# Antibody substitutions against a Pseudomonas filamentous hemagglutinin N-terminal domain-containing protein

Target sequence: GSGLSHNKFSDYNVGQQGVILNNATGRTQETQLGGIILGNPNLGGRAANVILNEVNGGSPSQLKGYTEVAGQSAHVIVANPYGVSCNGCGFINTPKATLTTGKPVVRV

Starting antibody Fv, with heavy (HC) and light (LC) chains each numbered sequentially: VH: EVQLVQSGAEVKKPGSSVKVSCKASGYTFTKYFMHWVRQAPGQGLEWIGEILPAYGVTKYNQKFKDRATLTVDKSTSTAYMELSSLRSEDTAVYYCARAGPPRNFRYMAVWGQGTLVTVSS VL: DIQMTQSPSSVSASVGDRVTITCKASQSISDNLAWYQQKPGKSPKLLIYKVGNLQSGVPSRFSDSGSGTDFTLTISSLQPEDFATYFCQQAEERPLTFGGGTKVEIK

Predicted structure:
């Protein structure tokens, strides 16, 4: 399988309350930011290794709080050609976070 | 019972460093943010920063960047706050405080007894 | 940084009185506000978080209200054990910041 969760947004921002990226395959998942949540039914039982958040709406992304990966740890990518700023951002349960203005090229 | 027990009072000279410990018990240490807050004599409260023990993720009040370091030892359920380049205005009671449950991690639900740090020449 | 301004700085009241303490934020914090009680020589104690949420074990005579920039803490019937200093704290953005405190003295 691909192991890629590819999300496309017109706007992508993270406020002070934080954001949870749901990579949980179980019925429920414990999280640091939001407590117990329901697992992500769209995963089909397989968690992603990479979560790509591609932003194309013409506004820069403002990351002002924590981003948490719920469930299996995954590499988080925020790609916005209009810019990504980290003003007090942070990442929970991710081996790597990539903030880029490059346009992603997905192969496979 | 949830408890946070801090190390004892310290007297320091300007320019030195202090490391305050905070031993947690009665709950799962890795599931809650730990905050550090100080209070100068007769003054209000000032947030120093926070740490998430499970991952070591930290954020600091900009006022203390480059001088404050928050760490944990998960094996002993102990949090630490180190403050370097001490000045007389750093004289204060230093508190550790465990956050509320998830969704409420920015509120300080359980407090340690406080550690007086006195900086004088 | 979001500045929190409390008033009054102190209040003197009798047992049974209704006491109201105000807290004003320099910018909107929605309902992301908490109240703490601190008795002399003791650490602070959380009373209410995220406006309206009473911490476990806190008497129902404590309540708060507000949204945006203006907030109040009310003690509906002051008891002798309520002699303390009260602090508000905003949780809208980092750094987390506190009001200057209000000392409640019992006559």

All structures and effects on binding described here are computed predictions, untested by experiment.

## Design 1: HC Ala54→Val

The CDR-H2 substitution HC Ala54→Val ranks worse than the starting antibody, which remains the baseline. Alanine only grazes target Gln32, and with valine the complex cannot be modeled reliably. There may be too little room for a branched side chain.

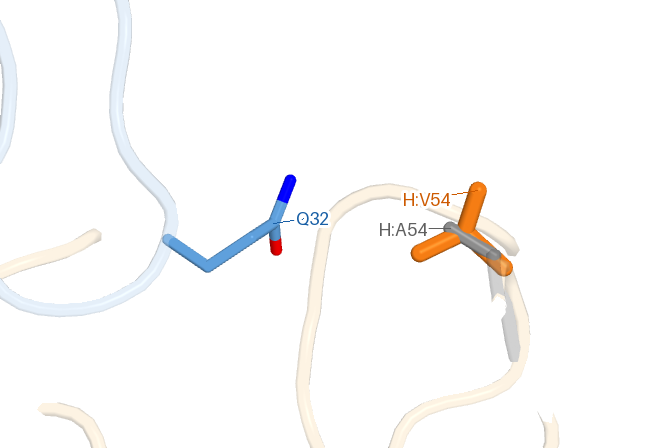
HC Ala54→Val near target Gln32, with the old side chain gray, the new one orange and target residues blue. Throughout, dashed lines are the polar contacts of just the one model drawn; a bond that most other predictions lack is treated as absent in the text.

## Design 2: HC Val57→Glu

HC Val57→Glu, also in CDR-H2, ranks far worse. Valine rests against target Tyr66, whereas the glutamate design finds no dependable binding position. Burying a charge beside an aromatic ring is a plausible cost.

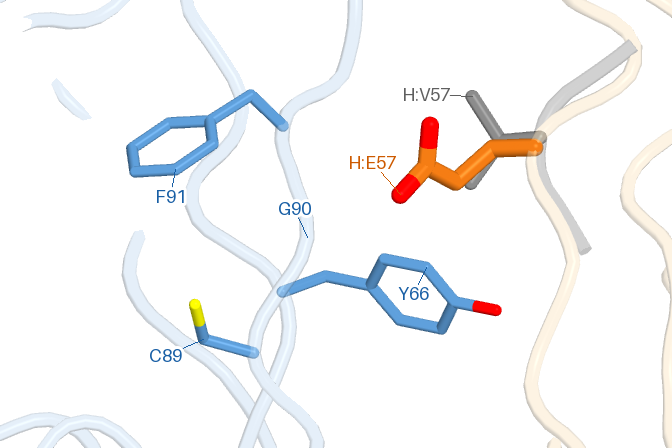
HC Val57→Glu with target Tyr66, Cys89, Gly90 and Phe91.

## Design 3: HC Phe105→Pro

With HC Phe105→Pro in CDR-H3, the design ranks far worse. Phenylalanine lies against target Leu33 and Tyr66, while proline yields no trustworthy model. Proline both removes the aromatic ring and constrains the backbone, and this design alone cannot separate the two effects.

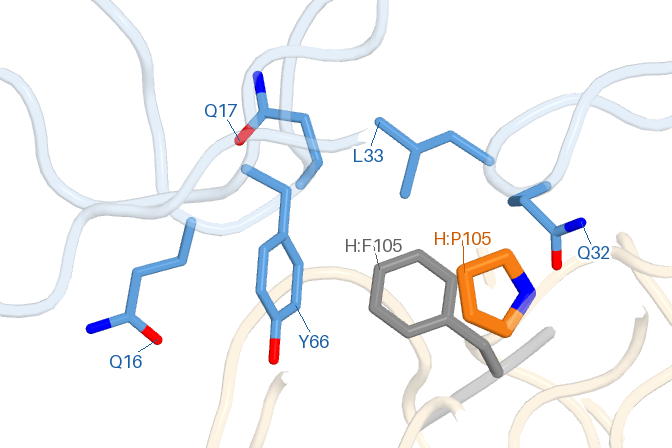
HC Phe105→Pro with target Gln17, Leu33 and Tyr66.

## Design 4: HC Leu52→Ile

HC Leu52→Ile in CDR-H2 ranks better and becomes the baseline. Isoleucine keeps leucine's contacts with target Gln32 and Ile92 and adds Tyr66. Elsewhere, HC Thr30 gains a backbone hydrogen bond to target Gln32, while HC Phe105 loses contact with target Tyr66, and HC Arg106 with target Gln17. Branching closer to the backbone seems to fit this surface more snugly.

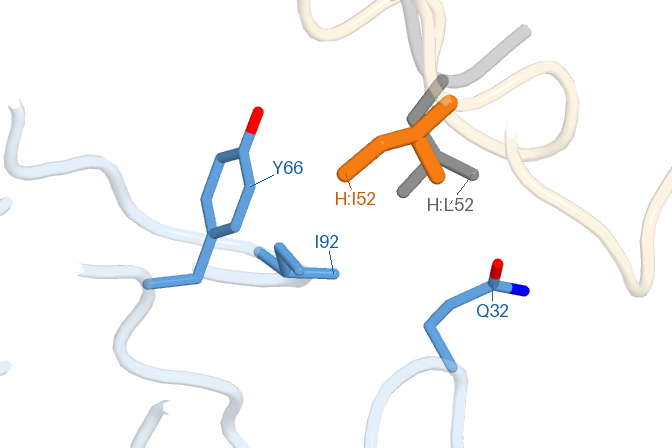
HC Leu52→Ile with target Gln32, Tyr66 and Ile92.

## Design 5: HC Tyr55→Leu

Against the new baseline, HC Tyr55→Leu in CDR-H2 ranks far worse. Tyrosine spans target Gln32, Ile92 and Asn93. The leucine model is too uncertain to assign contacts, but the outcome suggests that hydrophobicity alone cannot replace a flat ring.

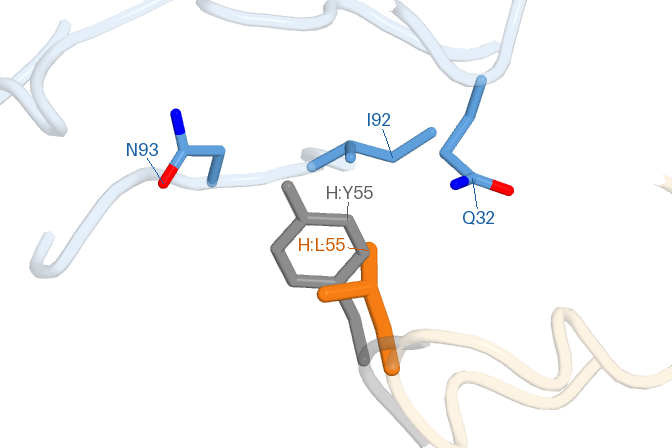
HC Tyr55→Leu with target Gln32, Ile92 and Asn93.

## Design 6: HC Ile52→Met

HC Ile52→Met ranks worse. Methionine retains target Gln32 but gives up Tyr66 and Ile92. HC Phe33, Lys59 and Phe105 pick up contacts with target Leu33, Gly88 and Tyr66, respectively, yet these apparently do not compensate for trading a compact branch for a flexible chain.

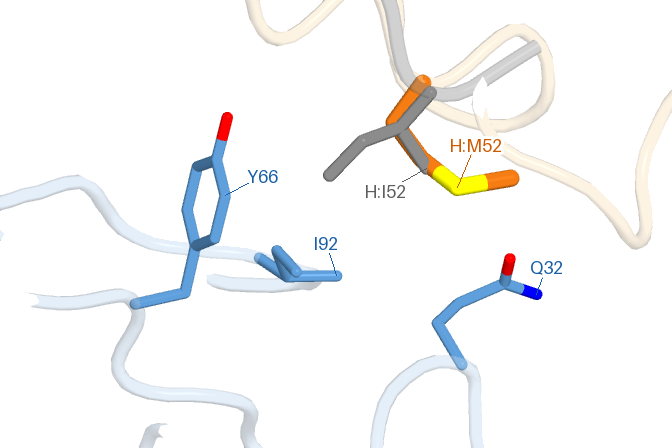
HC Ile52→Met with target Gln32, Tyr66 and Ile92.

## Design 7: HC Tyr55→Phe

HC Tyr55→Phe ranks about the same, so the baseline keeps tyrosine. Both rings cover target Gln32, Ile92 and Asn93, which implies that the hydroxyl contributes little.

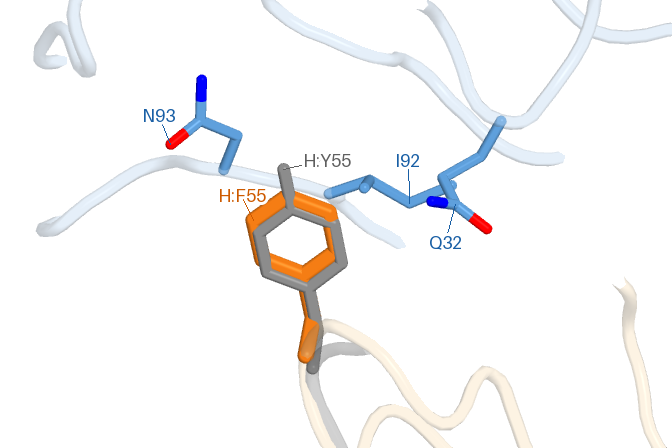
HC Tyr55→Phe with target Gln32, Ile92 and Asn93.

## Design 8: HC Lys59→Gln

The design carrying HC Lys59→Gln in CDR-H2 ranks better, and glutamine joins HC Ile52 in the baseline. Both lysine and glutamine touch target Tyr66 and hydrogen bond to the backbone of target Cys89, so the contacts do not explain the gain. A neutral amide may be less costly to shield from water than a charged amine.

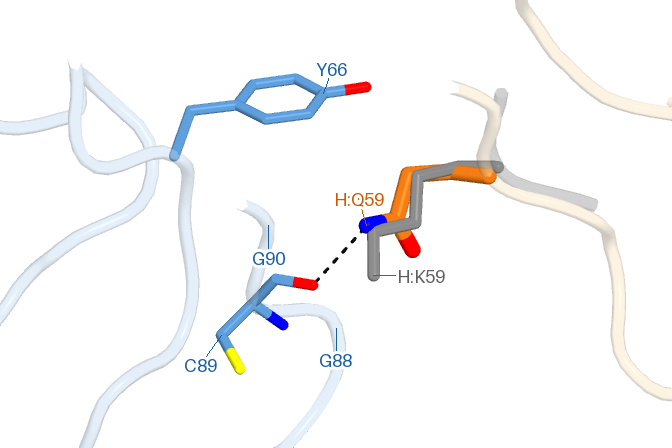
HC Lys59→Gln with target Tyr66, Gly88, Cys89 and Gly90.

## Design 9: HC Phe105→Thr

HC Phe105→Thr ranks roughly level with the baseline and is not adopted. Phenylalanine here meets target Gln17, Leu33 and Tyr66. Threonine makes no lasting contact, although HC Arg106 gains a possibly compensating hydrogen bond to the backbone of target Lys64. Since the ring appears dispensable, the earlier proline penalty more likely reflects backbone geometry.

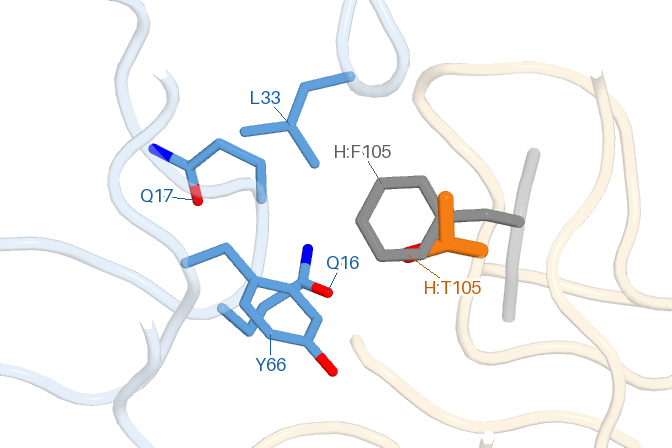
HC Phe105→Thr with target Gln16, Gln17, Leu33 and Tyr66.

## Design 10: HC Tyr55→Thr

With HC Tyr55→Thr, the design ranks worse. Of the ring's three target partners, Gln32, Ile92 and Asn93, threonine only brushes Ile92. It is probably too short to cover the patch.

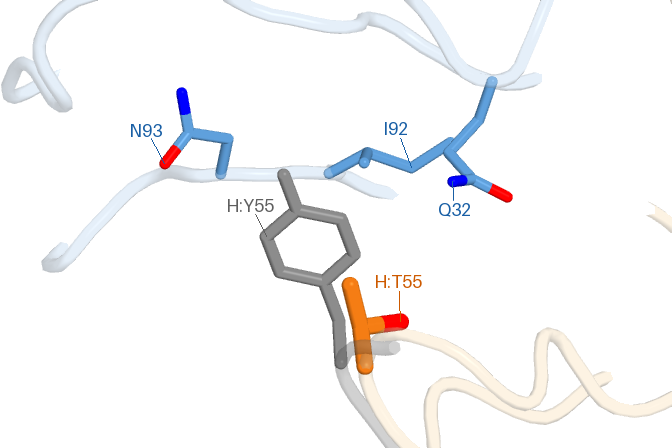
HC Tyr55→Thr with target Gln32, Ile92 and Asn93.

## Design 11: HC Arg106→Leu

HC Arg106→Leu in CDR-H3 ranks better and is carried forward. Leucine sits against target Gln16, as arginine does in the preceding baseline. HC Gln59 gains contact with target Gly88, while LC Arg94 loses contact with target Tyr66. This exchange offers no clear explanation, though leucine may provide similar packing without arginine's charge and flexibility.

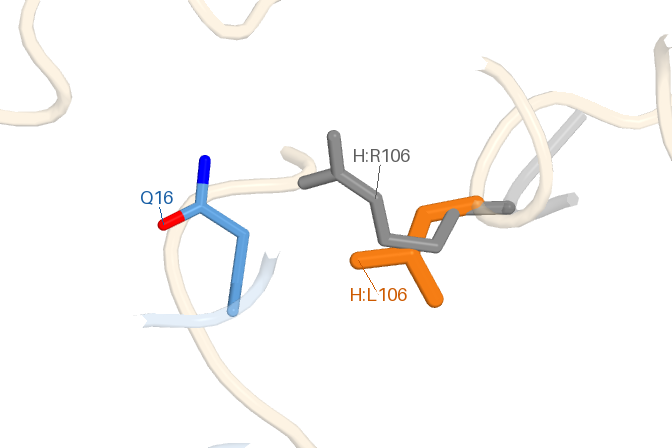
HC Arg106→Leu with target Gln16.

## Design 12: HC Tyr55→Arg

HC Tyr55→Arg ranks worse than the updated baseline. Arginine touches target Asn93 and hydrogen bonds to it, but abandons Gln32 and Ile92. The backbone hydrogen bond from HC Thr30 to target Gln32 also disappears. One new polar contact seems a poor trade for the ring's broad coverage.

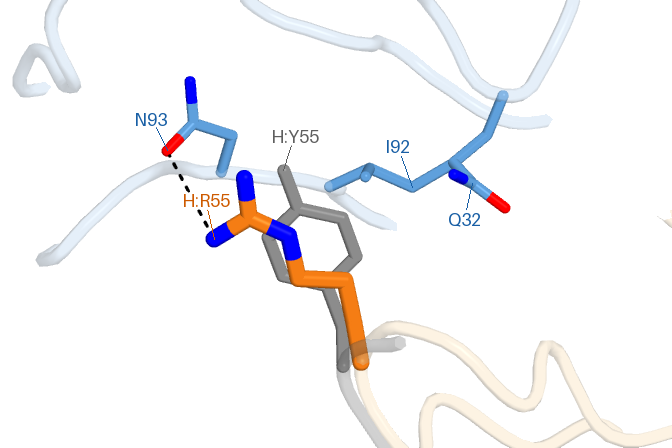
HC Tyr55→Arg with target Gln32, Ile92 and Asn93.

## Design 13: HC Glu50→Ala

The CDR-H2 substitution HC Glu50→Ala ranks far worse. Glutamate both leans on target Tyr66 and hydrogen bonds to it, whereas alanine has no persistent target partner. HC Gln59 forms new hydrogen bonds to target Tyr66 and the Gly88 backbone while losing its packing against Gly88. This rearrangement apparently cannot replace a carboxylate paired with the tyrosine hydroxyl.

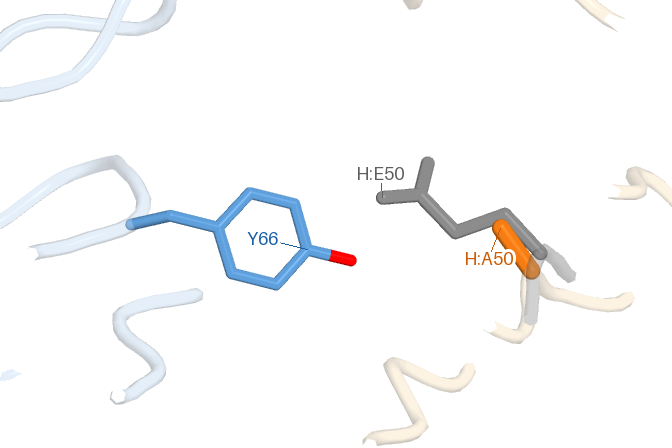
HC Glu50→Ala with target Tyr66.

## Design 14: HC Tyr55→Asn

HC Tyr55→Asn ranks worse. Tyrosine's packing across target Gln32, Ile92 and Asn93 gives way to glancing contact with Phe91 and Ile92. Like threonine, the small amide probably offers too little surface.

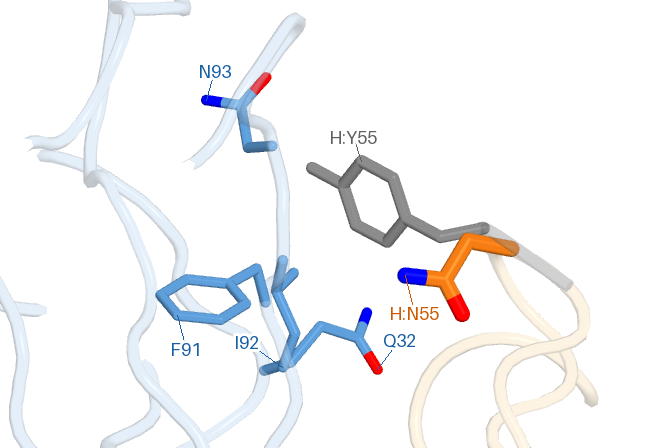
HC Tyr55→Asn with target Gln32, Phe91, Ile92 and Asn93.

## Design 15: HC Ile52→Trp

The design with HC Ile52→Trp ranks far worse. Tryptophan still touches target Gln32 and Ile92 and adds a hydrogen bond to Gln32, but loses Tyr66. HC Glu50 also stops packing against target Tyr66, and HC Thr30 loses its backbone hydrogen bond to target Gln32. The bulky indole probably crowds neighboring contacts out of position.

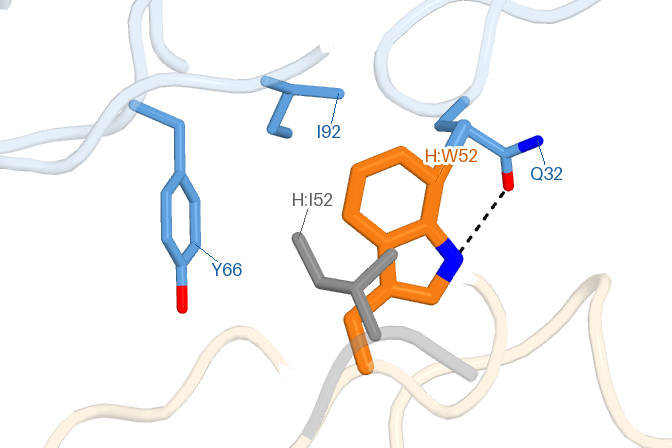
HC Ile52→Trp with target Gln32, Tyr66 and Ile92.

## HC Leu52→Ile/Lys59→Gln/Arg106→Leu

The best design combines HC Leu52→Ile/Lys59→Gln/Arg106→Leu. It ranks far better than the starting antibody, and its interface is predicted with confidence.

Final sequence: VH: EVQLVQSGAEVKKPGSSVKVSCKASGYTFTKYFMHWVRQAPGQGLEWIGEIIPAYGVTQYNQKFKDRATLTVDKSTSTAYMELSSLRSEDTAVYYCARAGPPRNFLYMAVWGQGTLVTVSS VL: DIQMTQSPSSVSASVGDRVTITCKASQSISDNLAWYQQKPGKSPKLLIYKVGNLQSGVPSRFSDSGSGTDFTLTISSLQPEDFATYFCQQAEERPLTFGGGTKVEIK

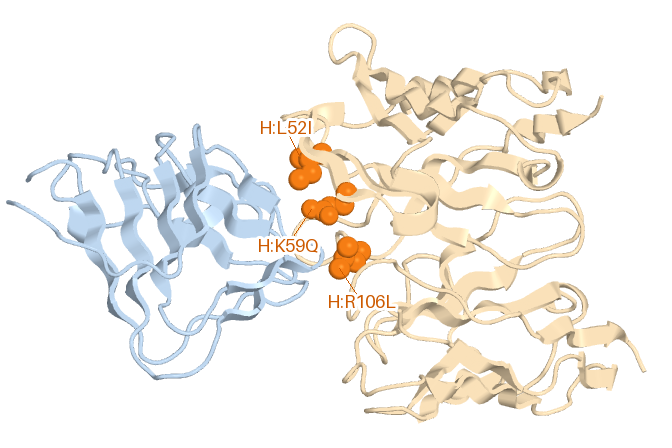
The whole final complex, with the target pale blue, the antibody pale orange and the side chains of HC Leu52→Ile/Lys59→Gln/Arg106→Leu as orange spheres.

## What the predictions favor

The predictions favor an interface centered on CDR-H2. Target Tyr66 is surrounded by HC Phe33, Glu50, Ile52, Val57 and Gln59. The preferred side chains are a hydrogen-bonding glutamate at HC 50, a compact branched isoleucine at 52, a nonpolar valine at 57 and a neutral glutamine at 59. HC 55 needs an aromatic ring, tyrosine or phenylalanine, across target Gln32, Ile92 and Asn93, and HC 54 fares better with alanine than with valine.

In CDR-H3, leucine is favored over arginine at HC 106, while HC 105 accepts phenylalanine or threonine. Other modeled contacts are not probed by substitution: HC Pro102 and Arg103 engage the target's Leu33 to Gly35 loop, HC Lys31 forms a salt bridge with target Glu30, and LC Asn32 hydrogen bonds to target Gln16.

On the heavy chain, the predictions argue against trimming Glu50 to alanine, long or bulky residues at 52, nonaromatic residues at 55, a negative charge at 57 and proline at 105.